The target is the Activator of Hsp90 ATPase homologue 1/2-like C-terminal domain-containing protein from Actinomycetes.

Target sequence: MPLTSFDSLDPTVRIRWRVATTPQRLWAGLTEPRMLGLWLGTLTSGSIAPDASFVVDHGGGYACRSTVRSMRTPFSLGYSWRFPDEQDTDVTWGLEEDGDGTVLTMSHAGLGGLSRSYRDGWLTHLTFLEAAVIGHPLPRDMFWPLHGTFAALHPTGTDPA

Starting minibinder sequence: MKKFKKDIKKYLDIVFRNLFKVFRENKKYYGEPDPKKKLKILFKALEELKKYLEKKEKKKKKR

Structure prediction before any mutation:
């Protein structure tokens, strides 16, 4: 299995990512509206706050609706994840100090057959997040070329076991 | 300018590390039948990203 966790029954994308920054700066990247626009999408409604609901537009009105399930600033964040025509799923973030950097772990559970498409999407989004947090955001038009590169480096799908 | 060039190199290193990690994990678990082709894809993507970042610097300097 690649480092991102994947199976055919109840696939979960799991990514572990070290960023050369503090937990506070990485947390700002995960939660602040201006930062979200640099790596995930435009926050069009609500905020990332305890028990709050929020909406992030990923482009052209294709919006993800979420409700915060847990939040322990600046170390732990969990929220639901719902795009149109997809099932409800859950995303969990954890931040942990590691010397002069921070280890980010993320888990996106409940994806079922969507986990292959989300794997490459998250690898791309997190590359943008890292670049934004260290002060050099990538241009948004690089998203799909980078996504396509991640996809091209491993099979487009996993054969059934 | 030295800081900006260090930032571009750092970005390319970040992207390379993540792309190479995916290449290595697929080779480890599935056996890559054409590793030269996959490496060419990886390095072409890095060169394209470098070009984008250099364009952003040129626009910044027009000020």
């Amino acid at each position: 299995m690649p480092l991102t966790s994947f199976d055919s029954l109840d696939p979960t994308v799991r990514i572990r990512w070290r960023v050369a920054t503090t937990p506070q700066r990485l947390w700002a990247g995960l939660t602040e509206p201006r930062m979200l626009g640099l790596w995930l999408g435009t926050l069009t409604s609500g905020s990332i706050a305890p028990d709050a609901s929020f909406v992030v537009d990923h482009g052209g009105g294709y919006a993800c609706r979420s409700t915060v399930r847990s939040m322990r600033t600046p170390f732990s964040l969990g929220y639901s994840w719902r795009f149109p025509d997809e099932q409800d799923t859950d995303v969990t973030w954890g931040l942990e100090e590691d010397g002069d950097g921070t280890v980010l772990t993320m888990s996106h559970a409940g994806l079922g057959g969507l986990s292959r498409s989300y794997r490459d999407g998250w690898l791309t989004h997190l590359t943008f997040l890292e670049a934004a947090v260290i002060g050099h955001p990538l241009p948004r038009d690089m998203f799909w070329p980078l996504h396509g590169t991640f996809a091209a480096l491993h099979p487009t799908g996993t054969d059934p076991a | 300018m030295k800081k900006f060039k260090k930032d571009i190199k750092k970005y390319l290193d970040i992207v390379f590390r993540n792309l190479f990690k995916v290449f290595r994990e697929n080779k480890k678990y599935y056996g890559e039948p054409d590793p030269k082709k996959k490496l060419k894809i990886l390095f072409k993507a890095l060169e394209e990203l470098k070009k984008y970042l250099e364009k952003k610097e040129k626009k910044k300097k027009k000020r």

All structures and binding outcomes here are computed predictions, with no experimental measurement behind them.

## Mutant 1: K38Y

Would K38Y bind the target better or worse than the parent sequence, here the starting design? Worse, by prediction. K38, in the binder's second helix, hydrogen bonds to the backbone of target A152 and rests against target L153. The mutant cannot be placed reliably, but a rigid tyrosine ring may be a poor substitute for lysine's flexible reach.

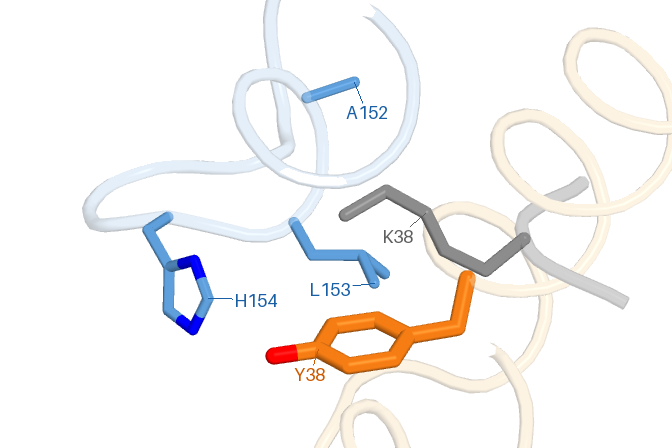
K38Y near target A152, L153 and H154, with the old side chain gray, the new one orange and target residues blue. The close-ups each come from a single predicted structure, whose polar contacts are dashed; a bond that most other predictions lack is treated as absent in the text.

## Mutant 2: E25Y

Could E25Y cost the binder some of its grip? Yes, the predicted grip loosens sharply. E25, in the binder's first helix, has no consistent target contact, and the mutant has no dependable binding position. The contacts do not explain the loss.

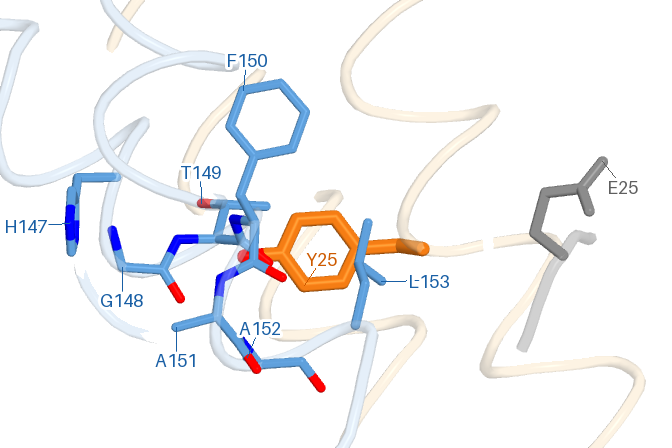
E25Y laid onto the parent's pose, beside target residues H147 through L153.

## Mutant 3: L19K

Is L19K predicted to improve on the parent sequence? No, it is a large step backward. L19, in the binder's first helix, nestles among target L146, T149, F150 and L153. The mutant's placement is uncertain, but burying a charge in this mostly hydrophobic patch would probably cost favorable contacts with water and offer no partner in return.

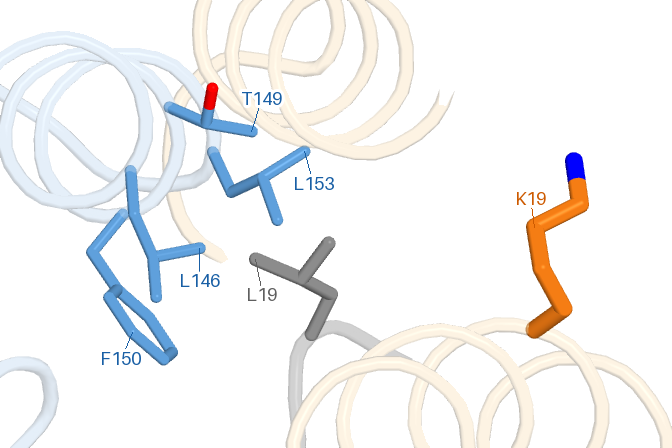
L19K laid onto the parent's pose, with target L146, T149, F150 and L153.

## Mutant 4: K38N

Is binding preserved with K38N? No, predicted binding is reduced, and no reliable complex emerges. Asparagine can donate a hydrogen bond, but it may be too short to reach the backbone of target A152 while lying against target L153. Like tyrosine, it also lacks lysine's positive charge.

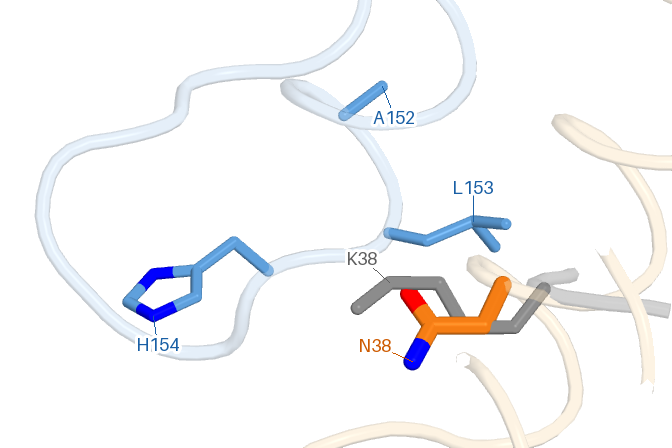
K38N near target A152, L153 and H154.

## Mutant 5: N26R

Would N26R bind better or worse than the parent sequence? Much worse, in the prediction. N26, in the binder's first helix, hydrogen bonds to the backbone of target L153 and to target H154, which it also lies against. The mutant's position is unresolved, but arginine is probably too long to reproduce the bonds of a compact amide.

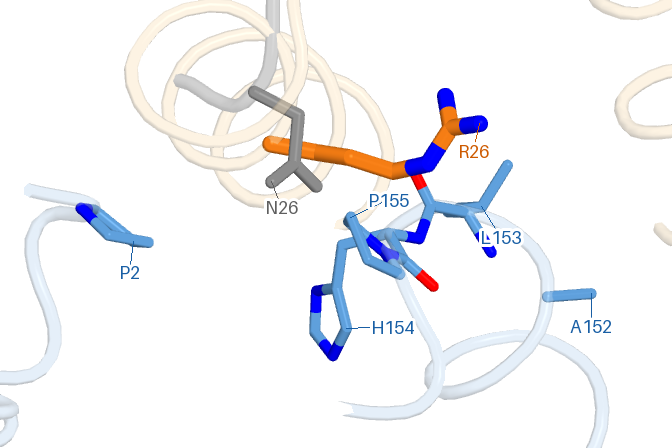
N26R laid onto the parent's pose, with target P2 and A152 through P155.

## Mutant 6: F4A+N18Q+Y29L+K38E

Could F4A+N18Q+Y29L+K38E weaken the binder's hold? Yes, the computed hold is far weaker, with no trustworthy placement. In the parent's first helix, F4 and Y29 make no lasting target contact, while N18 touches target W17. K38E reverses the charge of a side chain that bonds to the target's backbone. That makes it a plausible culprit, though the four effects cannot be separated.

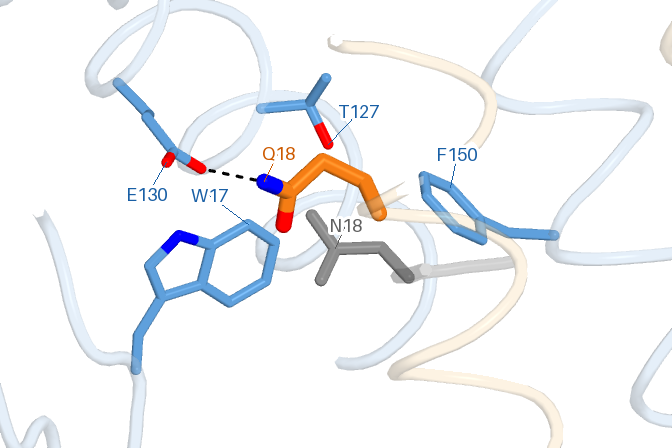
N18Q with target W17, T127, E130 and F150.

## Mutant 7: I41V

Is I41V expected to be an improvement? Yes, it improves predicted binding. I41, in the binder's second helix, presses against target A152, which the shorter valine only grazes. Meanwhile, binder V15 gains contact with target L138. Trimming one carbon may let the helices settle more comfortably onto the target. I41V is carried forward into the parent sequence.

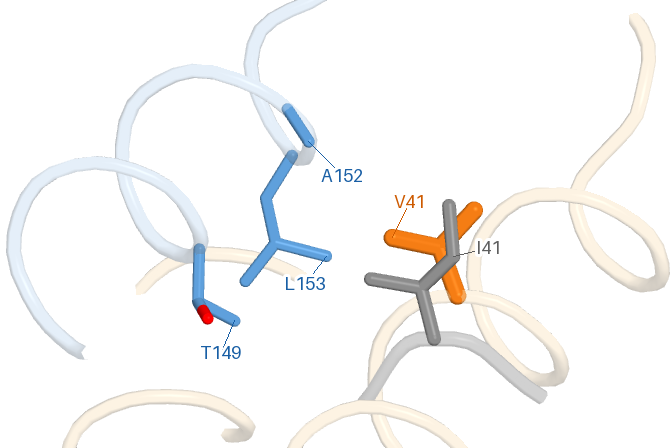
I41V with target T149, A152 and L153.

## Mutant 8: Y11R

Does binding survive Y11R? It is predicted to be preserved and improved. Y11, in the binder's first helix, lies against target L138 and P139. Arginine instead runs along target H136 and L138 and hydrogen bonds to the backbone of P137. Binder D7 gains packing and a hydrogen bond with target H136, and binder I14 reaches target E130, while binder L53 loses target M142.

Arginine likely suits this loop because its stem can pack while its tip bonds to a backbone carbonyl. Y11R joins the parent sequence.

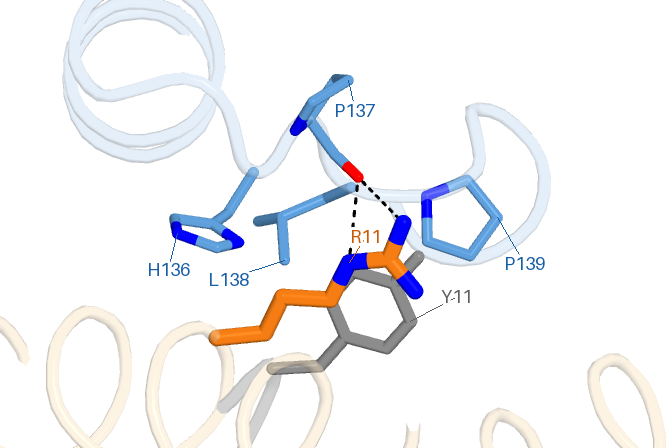
Y11R beside target H136, P137, L138 and P139.

## Mutant 9: N26L

Would N26L bind more or less tightly than the parent sequence? Far less tightly, by prediction. Leucine keeps asparagine's contacts with target H154 and P155 and touches L153, but it cannot make the hydrogen bond to the L153 backbone. Binder K38 trades packing on target A152 for a bond to its backbone, and binder L42 loses target L153. Since leucine is close to asparagine in size, the result suggests that polar bonding matters here as well as fit.

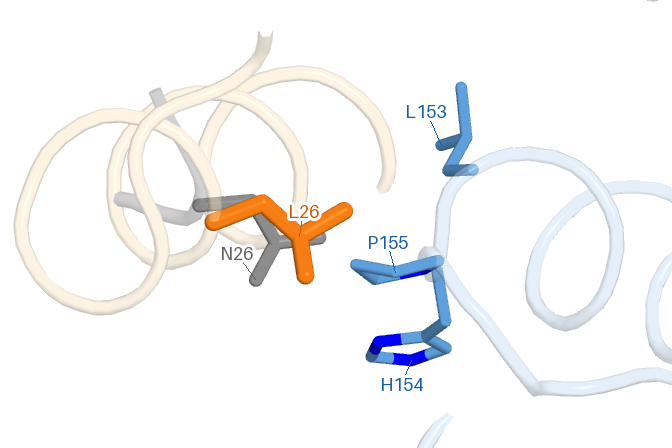
N26L with target L153, H154 and P155.

## Mutant 10: I14T+N18A+D34E+L49F

Could I14T+N18A+D34E+L49F cost the binder some grip? No, the predicted grip tightens. In the first helix, T14 keeps isoleucine's contacts with target E130 and A131 but lets go of I134. A18 gives up asparagine's hydrogen bonds to target T127 and E130 and sits against W17, T127 and F150. Position 34, in the binder's loop, has no stable target contact either way.

In the second helix, L49 touches only target M142, whereas F49 also covers P145 and L146. Binder L53 regains target M142, while binder K38 and L42 lose packing on target A152 and L153, respectively. A closer fit at 18 and broader hydrophobic contact at 49 could both help, but no mutation is tested alone. All four enter the parent sequence.

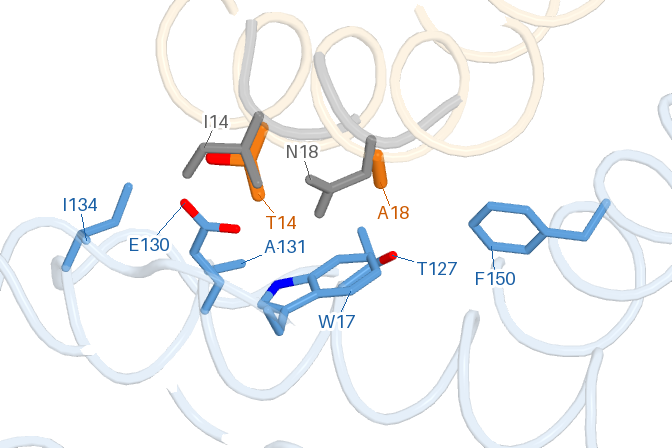
N18A and I14T with target W17, T127, E130, A131, I134 and F150.

## Mutant 11: Y52I

Is Y52I predicted to improve on the parent sequence? No, the two are roughly equal. Y52, in the binder's second helix, touches target P139, D141 and M142 and hydrogen bonds to D141. Isoleucine retains only M142, which suggests that the other contacts add little, perhaps because water competes for the bond. The parent keeps Y52.

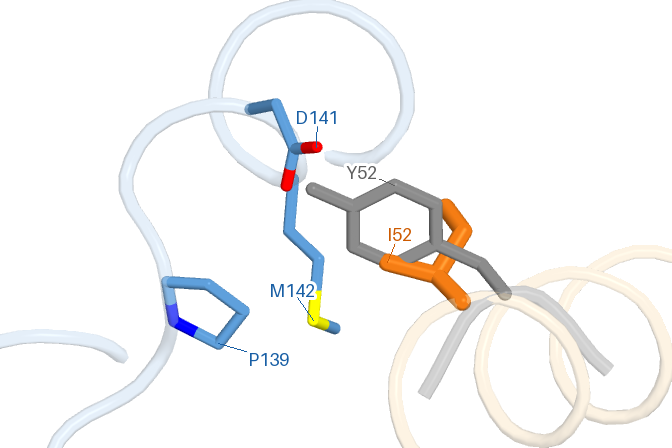
Y52I with target P139, D141 and M142.

## Mutant 12: K10A

Is binding preserved with K10A? Yes, predicted binding is essentially unchanged. K10, in the binder's first helix, touches target H136, and so does alanine. The contact seems to need only the part of the side chain nearest the backbone. The mutation is not carried forward.

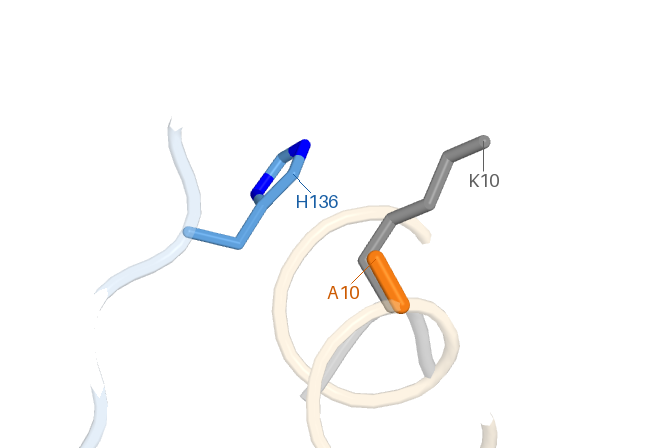
K10A beside target H136.

## Mutant 13: K10I

Would K10I bind better or worse than the parent sequence? Neither; it is predicted to bind about the same. Isoleucine meets target H136 just as lysine and alanine do, so a branched hydrophobic side chain apparently has little to gain here. K10 stays.

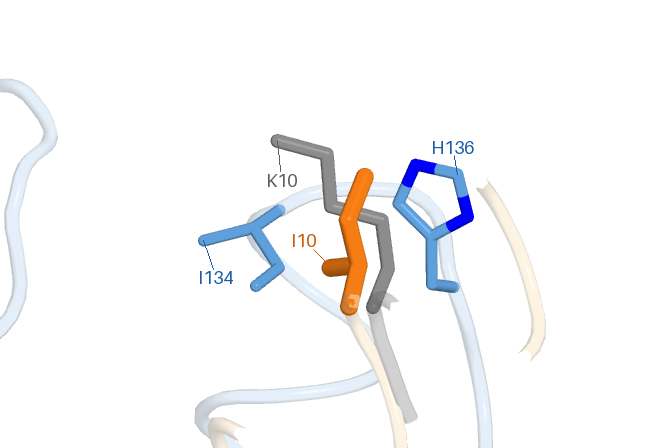
K10I near target I134 and H136.

## Mutant 14: N26S+G31F+K38W+L42W

Could N26S+G31F+K38W+L42W loosen the binder's grip? Yes, the modelled grip loosens greatly. S26 loses asparagine's hydrogen bonds to target L153 and H154 and only brushes H154 and P155. F31 adds a contact from the binder's loop to target P155. W38 still touches target L153 but lacks the bond that the parent's K38 now makes to the H154 backbone. W42 loses leucine's faint contact with target L153.

Binder L19 also comes away from target L146, T149 and L153. Binder K21 gains a bond to the backbone of target R18 and a salt bridge with target E130, and binder V22 reaches target H154. These gains apparently cannot offset the lost bonds and hydrophobic packing, though no single mutation can be blamed.

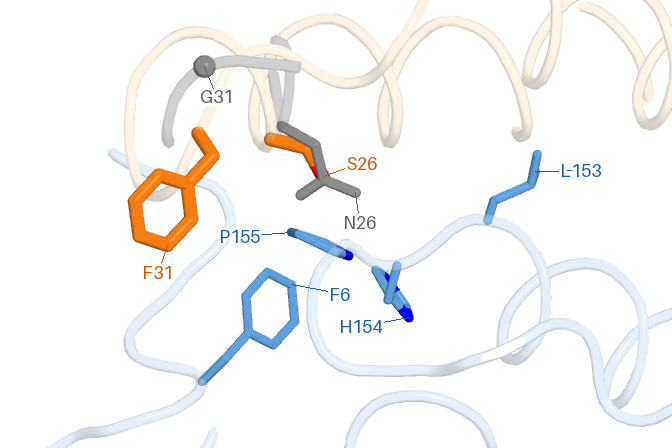
N26S and G31F with target F6, L153, H154 and P155.

## Mutant 15: K10H+N26I+K38S+L42V

Is K10H+N26I+K38S+L42V a predicted improvement? No, it falls far behind the parent sequence. H10 keeps the contact with target H136. I26 lies against target L153, H154 and P155 without asparagine's hydrogen bonds. S38 loses the bond to the target H154 backbone and hardly reaches L153, which V42 touches more firmly than leucine does. Binder A18 loses target F150, and binder L19 loses target L153. Earlier single mutants point to positions 26 and 38 as the likeliest causes.

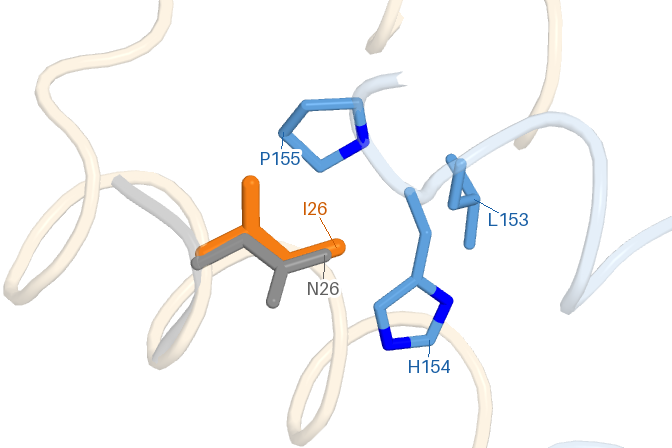
N26I with target L153, H154 and P155.

## Mutant 16: K56H

Does K56H preserve binding? Yes, computed binding stays essentially the same. K56, in the binder's second helix, rests on target P139, and histidine does likewise. Neither lysine's length nor its full positive charge seems necessary for this contact. The parent retains K56.

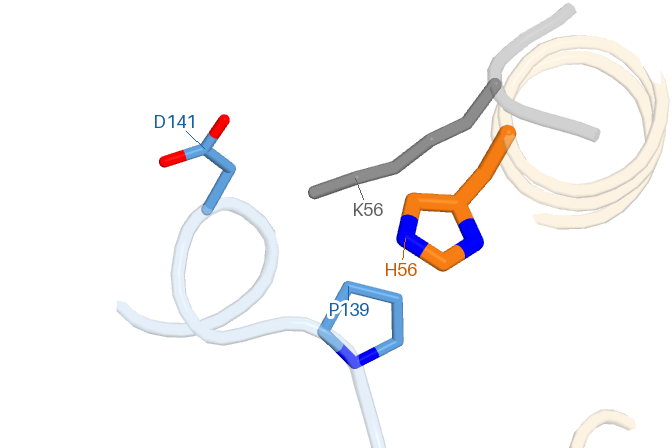
K56H near target P139 and D141.

## Mutant 17: R11L+Y30S+F49M+K56F

Would R11L+Y30S+F49M+K56F bind better or worse than the parent sequence? Far worse, by prediction, and the mutant cannot be positioned with confidence. Leucine cannot make R11's hydrogen bond to the backbone of target P137. The other mutations remove the Y30 ring from target T158, replace the F49 ring lying on target M142, P145 and L146, and put a bulky ring in place of K56 beside target P139. Losing R11 or F49 could be costly, but the individual effects are unknown.

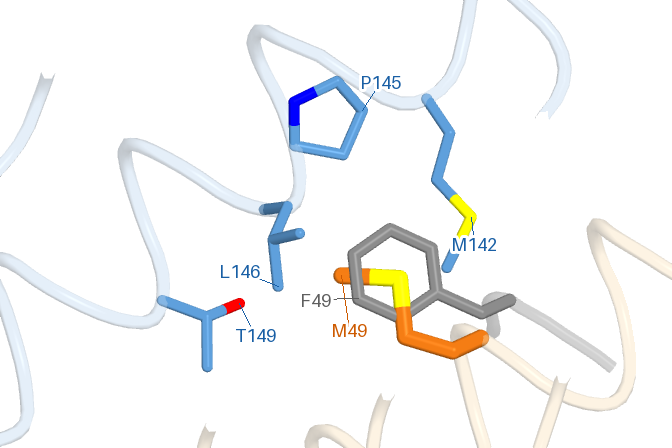
F49M with target M142, P145, L146 and T149.

## What the target wants from a binder

The best design is mutant 10, which carries Y11R+I14T+N18A+D34E+I41V+L49F relative to the start. It is predicted to bind far better than the starting design, with a confidently modelled interface.

Final sequence: MKKFKKDIKKRLDTVFRALFKVFRENKKYYGEPEPKKKLKVLFKALEEFKKYLEKKEKKKKKR

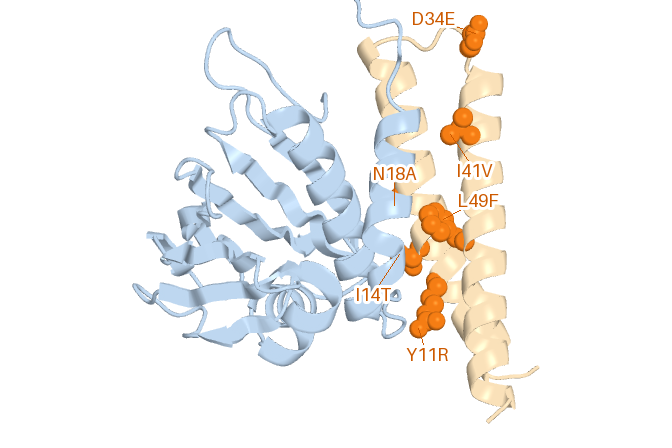
The whole final complex, with the target pale blue, the binder pale orange and side chains that differ from the start as orange spheres.

The predictions favor a hydrophobic center. Binder L19 sits among target L146, T149, F150 and L153, and neighboring binder V22 touches target L3, L123, F150 and L153. Valine is preferred to isoleucine at binder position 41. A small alanine at binder position 18 and a broad phenylalanine at 49 also appear to fit, though their support comes only from combined mutations.

Around that center, the predictions favor side chains that hydrogen bond to the target's backbone: binder R11 to target P137, the compact N26 to target L153, and the long, flexible K38 to target H154. Binder D7 and R17 add polar contacts with target H136 and E130, respectively, but are not tested by mutation. Binder positions 10, 52 and 56 tolerate the single replacements tried, with no predicted gain.

The predictions argue against burying a charge at binder position 19, replacing N26 with a long or nonpolar side chain, and exchanging K38 for tyrosine or asparagine. They also disfavor tyrosine at 25, a reminder that a position without an obvious starting contact is not always free to change.